Engineer: This site on an SprT-like domain-containing protein from Nitrospirales mixes exposed leucines with charged loops, many of them basic. A binder has to cover the greasy parts without stranding the charges. The starting design is a 67-residue minibinder.

Target: MRGTISQMKYDDFVYTRMMQAKKTKRLETMLRDAIRHFPELHGESISVGYTKRLGEAEIRRLLIRLNPRKLSYYVIGHELTHLVQGLKDRLGDHAIPKGEIACDIWTIARSDLFLDEPPGYLDVGRRVLLNWTSHRNRVRSLCIEAIEKRKIRRTYIQWLTAEIRSSSQ

Starting binder: MKREALSEETARRISERWLRKYDIDAEILQVDSDEDGTTVAFRYEGELYSLDISPEGKVFRFQKLDR

Analyst: Every structure and binding effect here is a computational judgement of a modelled interface, not a measurement. At the start, the binder's W18, Y44, Y49 and F62 cover the target's helical L129 and L130, while its Y22, D23 and Y44 hydrogen-bond to target R126. Binder F60 and R61 lie against target L54, and R61 also reaches target K70 and E117.

Engineer: Take the best design so far as the reference. How would you categorise a variant with D23G, D52V and R61F?

Analyst: Affinity-reducing, by prediction, with no reliable pose. Phenylalanine cannot reproduce binder R61's salt bridge to target E117 or its hydrogen bond to the target's K70 backbone. That is a plausible cause, but the edits at loop position 23 and strand position 52 share the suspicion.

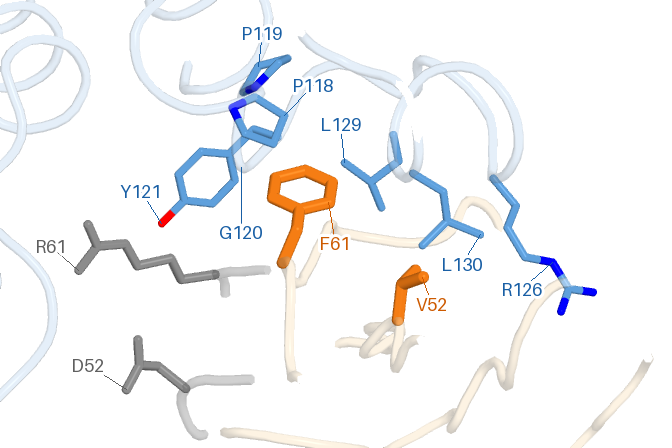
R61F and D52V near target Y121, R126, L129 and L130, with old side chains gray, new ones orange and target residues blue. These views use one predicted model apiece and draw its polar contacts as dashes; the discussion ignores those that don't recur across predictions.

Engineer: Where does D52W stand against the reference?

Analyst: Ahead in predicted binding, so it becomes the reference. The aspartate on the binder's third strand only grazes target K70. Tryptophan lies against target R53 and L54, and binder F60 gains contact with target G120. A broad ring probably suits both the leucine and the arginine's flat end.

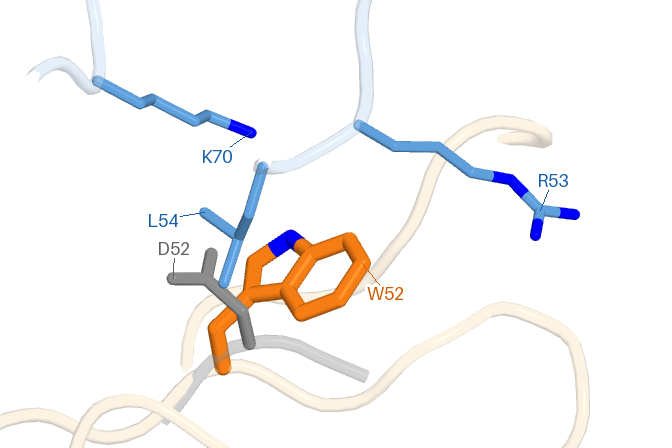
D52W with target R53, L54 and K70.

Engineer: Can I order Y49E, R61I and F62V together without worrying about losing binding?

Analyst: No, predicted binding drops sharply and the pose becomes uncertain. Binder Y49 and F62 cover the target's leucine pair, and these edits put a charge and a smaller side chain there. Isoleucine also lacks R61's polar tip. Any of these could be responsible.

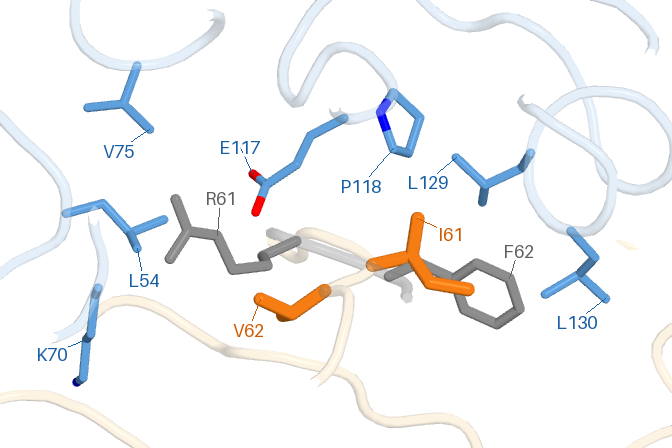
R61I and F62V with target L54, K70, E117, L129 and L130.

Engineer: After F62L alone, does binding go down?

Analyst: Yes, it is predicted to fall, and no dependable pose emerges. F62, on the binder's fourth strand, spans target L129 and L130. Leucine is still hydrophobic, so the ring's size or flat shape seems to matter.

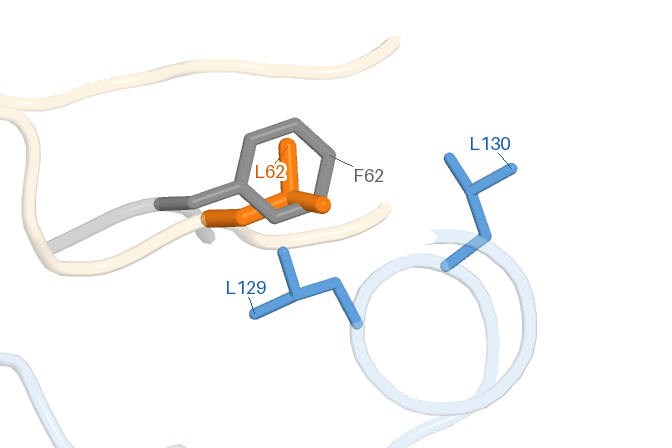
F62L with target L129 and L130.

Engineer: Do P55E, E56Q and F60E disrupt association?

Analyst: No, the model favors association, and this becomes the reference. Oddly, the edited positions all loosen: binder P55's packing and E56's salt bridge with target R53 fade, as does F60's packing on target L54, G120 and Y121. Elsewhere, binder E35 pairs with target R69 and W52 reaches target K70, though Y22 lets go of target D123. Extra negative charge may suit these basic loops, but no edit can be singled out.

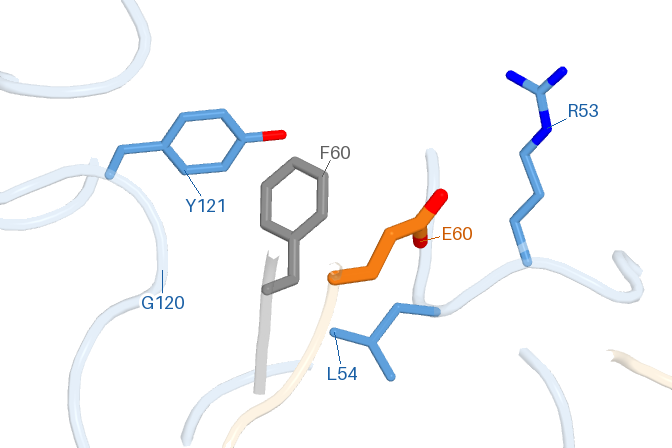
F60E with target R53, L54, G120 and Y121.

Engineer: Would Y44H, E60D and R61K be worth keeping?

Analyst: No, computed binding declines. Histidine on the binder's second strand still touches target L130 but loses the tyrosine's hydrogen bond to target R126. D60 rests on target L54. K61 keeps the salt bridge to target E117 but loses the bond to the target's K70 backbone. The missing hydrogen bonds may explain the decline.

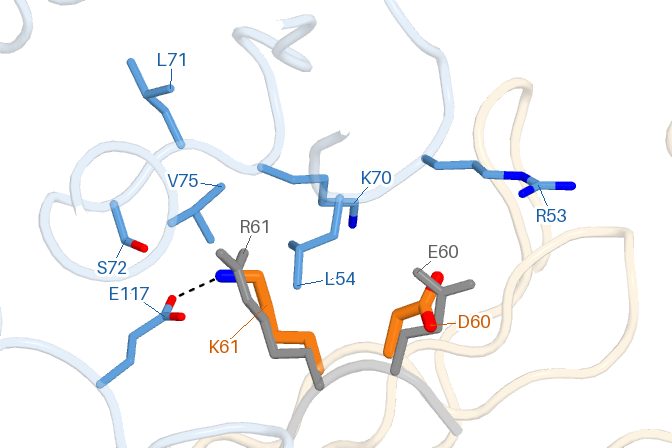
R61K and E60D with target R53, L54, K70 and E117.

Engineer: How would you categorise E60K?

Analyst: As affinity-reducing in the prediction. The glutamate only brushes target R53 and L54, whereas lysine hydrogen-bonds to target Y121. Other polar contacts appear too, but binder E35 and D36 lose their salt bridges to target R69. A positive charge near the basic loop may cost more than the new bonds repay.

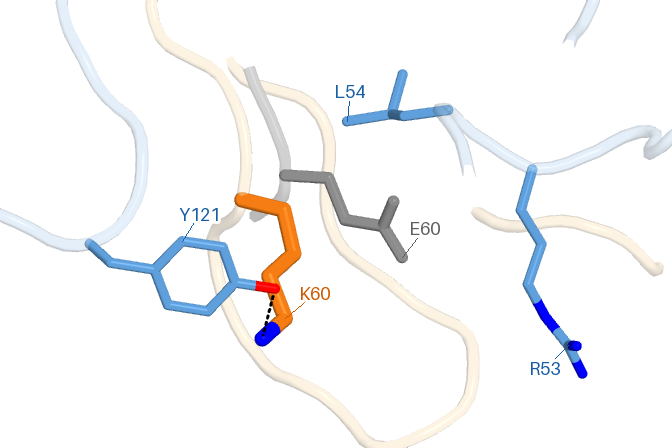
E60K with target R53, L54 and Y121.

Engineer: Where does the variant with E55P and E60L stand?

Analyst: Ahead of the reference by prediction, and it takes over. The restored proline packs against target R53, and leucine meets target Y121, where glutamate had only faint contacts nearby. Binder K21 and Y22 engage target D123, although the bridges to target R69 go. Nonpolar packing plausibly helps, with the credit undivided between the edits.

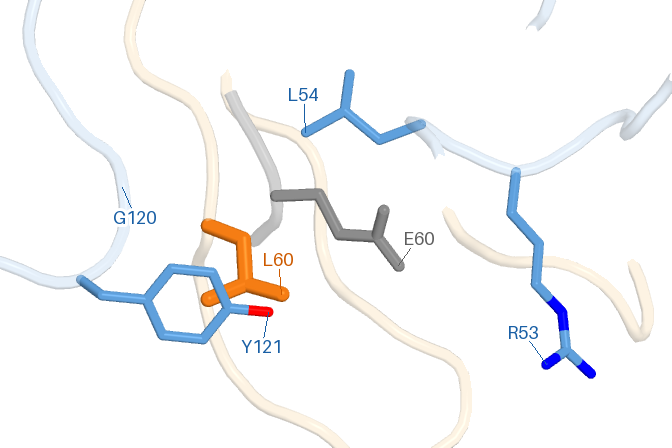
E60L with target R53, L54, G120 and Y121.

Engineer: Can I safely order D36P, R61E and F62M?

Analyst: No, binding is expected to fall steeply, with no trustworthy pose. Proline removes the charge that binder D36 pairs with target R53, and methionine replaces the ring over the target's leucines. Glutamate at 61 would face target E117 with a like charge. Their separate costs are unknown.

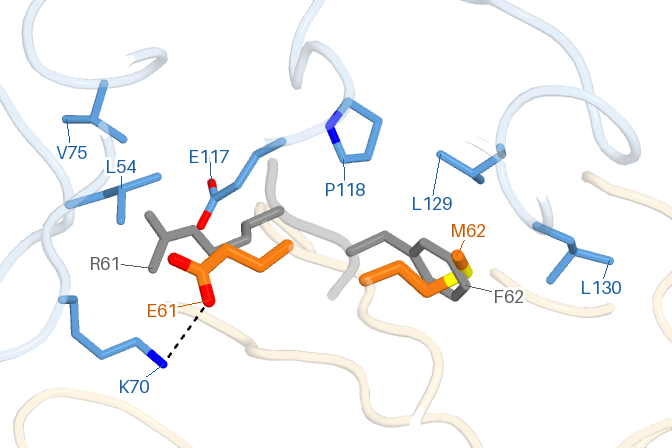
R61E and F62M with target L54, K70, E117, L129 and L130.

Engineer: Does binding go down with I24T, E35Q and V59T?

Analyst: Yes, a long way in the model, and the pose is unresolved. These binder loop residues hardly meet the target: I24 grazes R126 and L130, E35 grazes R53, and V59 grazes G120. The contacts don't explain the loss. Perhaps I24 or V59 supports the binder's own fold.

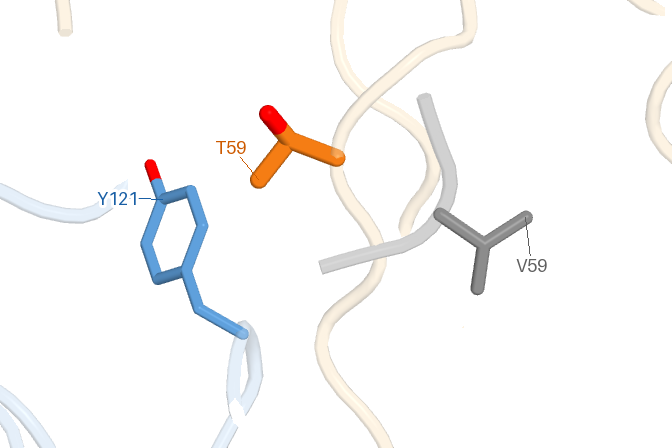
V59T laid onto the reference's pose, beside target Y121.

Engineer: Does R61Y disrupt association?

Analyst: Yes, severely, according to the prediction, which finds no convincing pose. Arginine lays its chain along target L54 and K70, bonds to that lysine's backbone and pairs with target E117. Tyrosine offers bulk and a hydroxyl but no charge. This lone edit suggests that arginine's combination of reach, charge and hydrogen bonding is hard to replace.

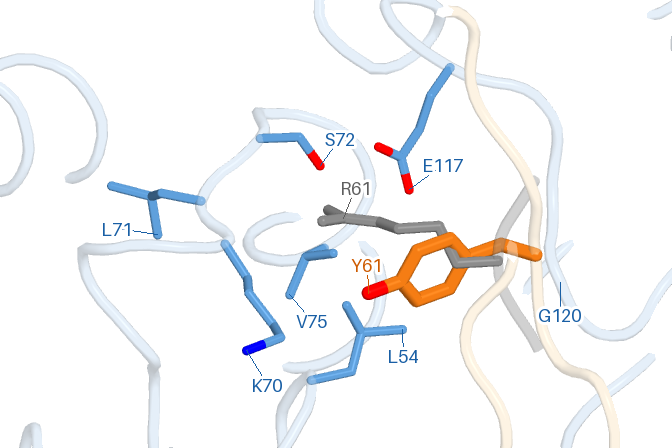
R61Y laid onto the reference's pose, near target L54, K70 and E117.

Engineer: Would D36W be worth keeping?

Analyst: Not especially: predicted binding barely changes, so the reference stays. Tryptophan in this binder loop still lies against target K52 and R53 but gives up the salt bridge to R53, while binder Y49 regains contact with target L130. The gains and losses may simply cancel.

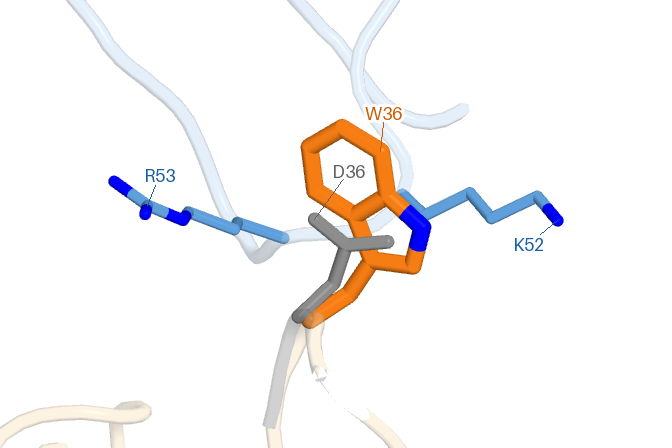
D36W with target K52 and R53.

Engineer: How would you categorise W52E, K58N and R61E?

Analyst: Strongly affinity-reducing, as computed, with no credible pose. The binder loses the ring covering target R53 and L54, shortens the loop residue resting on target Y121, and reverses the charge facing target E117. Each could hurt, and the variant cannot separate them.

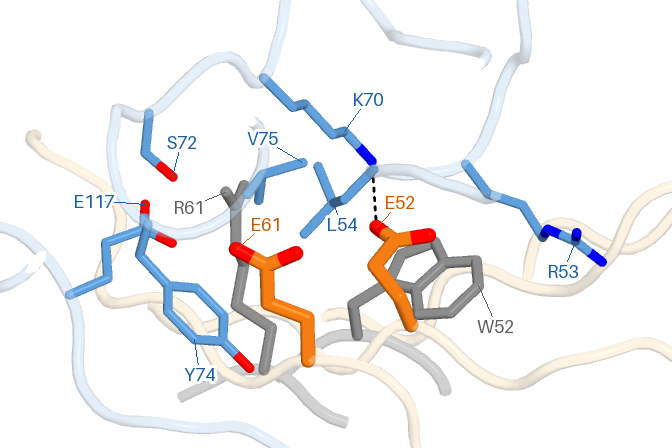
R61E and W52E with target R53, L54, K70 and E117.

Engineer: Where do Y22K, W52V and L60F leave us?

Analyst: Far behind the reference in predicted binding, without a settled pose. Y22, on the binder's first helix, hydrogen-bonds to target D123 and nestles against target G125, R126 and L129. Lysine lacks that ring, and valine offers much less surface than W52. Phenylalanine at 60 appears in earlier well-posed designs, making it the weaker suspect.

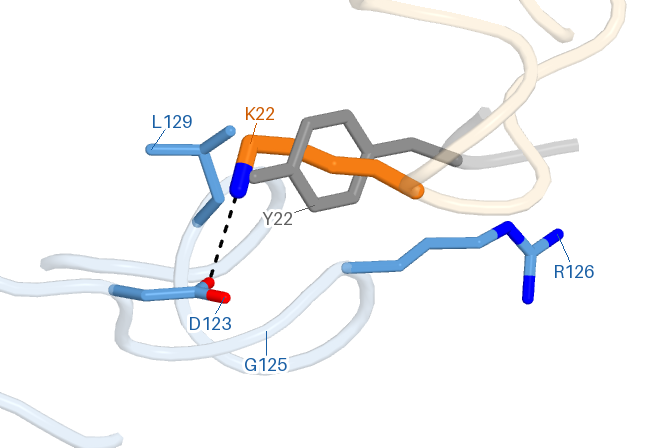
Y22K with target D123, G125, R126 and L129.

Engineer: Can I order W52N with F62I and keep binding?

Analyst: No, the predicted drop is large and the pose is in doubt. Binder W52 covers target R53 and L54, while F62 covers target L129 and L130. Replacing both rings with smaller side chains probably weakens both patches at once.

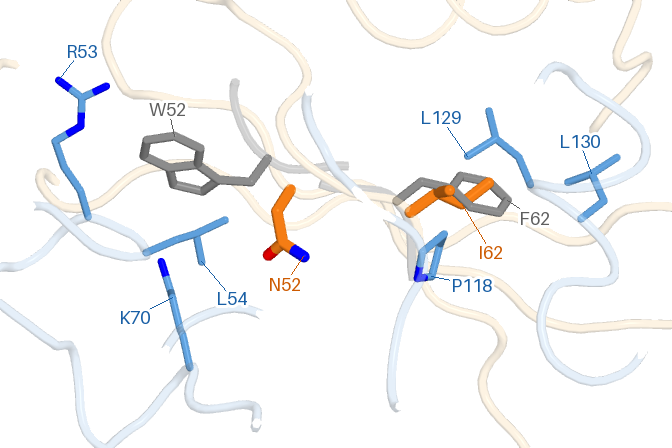
F62I and W52N with target R53, L54, L129 and L130.

Engineer: Does binding go down after D23G alone?

Analyst: No, it stays about level in the model, and the reference is unchanged. The bond to target R126 uses the binder's backbone, which glycine preserves, though binder K21 loses its bridge to target D123. This points toward D52V or R61F as the trouble in the first variant, albeit on a different background.

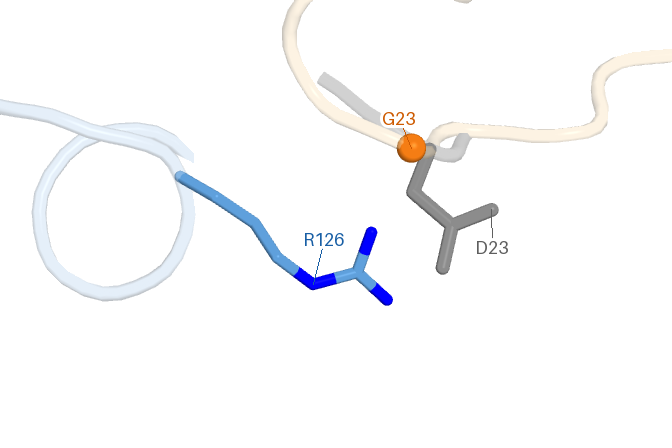
D23G with target R126.

Engineer: Do D36W, Q56E and Q63R disrupt association?

Analyst: No, association is predicted to strengthen, making this the reference. W36 rests on target K52, and binder Y49 again meets target L130. Glutamate at 56 restores the salt bridge to target R53, where glutamine had no steady contact. R63, like the glutamine before it, only skims target E117. Since D36W alone is neutral, the restored bridge is a reasonable explanation, though it is not isolated.

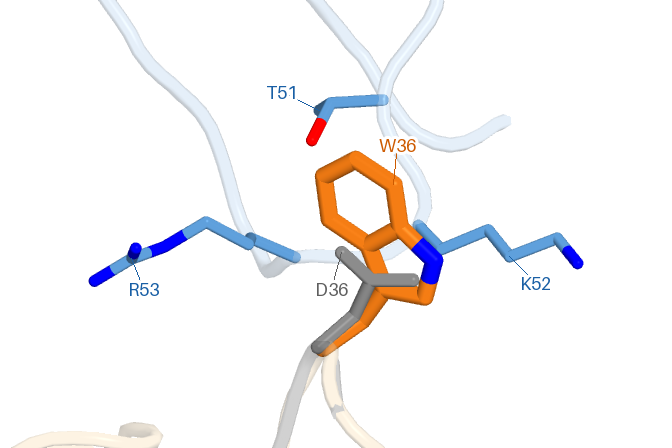
D36W with target T51, K52 and R53.

Engineer: Would Y22Q, L60M and R61K be worth adopting?

Analyst: No, computed binding declines greatly, and no firm pose remains. Glutamine lacks the ring that binder Y22 sets against target R126 and L129, and methionine alters the contact with target Y121. Lysine keeps R61's charge but not its forked hydrogen-bonding tip. The blame cannot be apportioned.

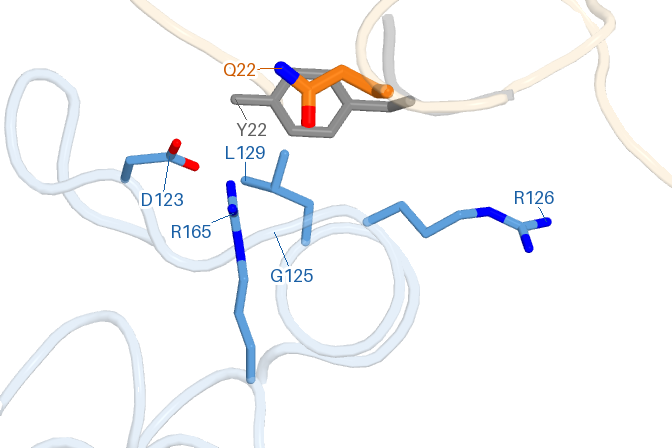
Y22Q with target D123, G125, R126 and L129.

Engineer: Which design is best overall, and what does this target want?

Analyst: The reference that takes in D36W, Q56E and Q63R. Its predicted binding is far better than the start's, with a confidently modelled interface. Positions 55 and 56 have reverted, leaving D36W, D52W, F60L and Q63R as the net edits.

Final binder: MKREALSEETARRISERWLRKYDIDAEILQVDSDEWGTTVAFRYEGELYSLWISPEGKVLRFRKLDR

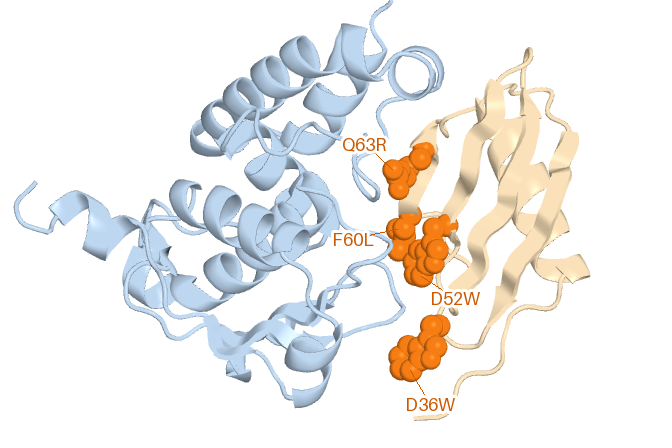
The final complex, with the target pale blue, the binder pale orange and side chains that differ from the start as orange spheres.

Analyst: The predictions favor aromatic cover on both hydrophobic patches: binder W52 over target R53 and L54, and F62, alongside W18 and Y49, over target L129 and L130. They favor arginine at binder 61, linking target E117 and the K70 backbone. Lone edits support W52, R61 and F62 most directly.

On evidence from combined edits, they also favor binder tyrosines at 22 and 44 around target D123 and R126, leucine at 60 against target Y121, and proline at 55 with glutamate at 56 beside target R53. Binder positions 23 and 36 look more tolerant. The predictions argue against shrinking the rings at 52 and 62, replacing R61, putting lysine at 60, or assuming that a residue with little target contact is free to change.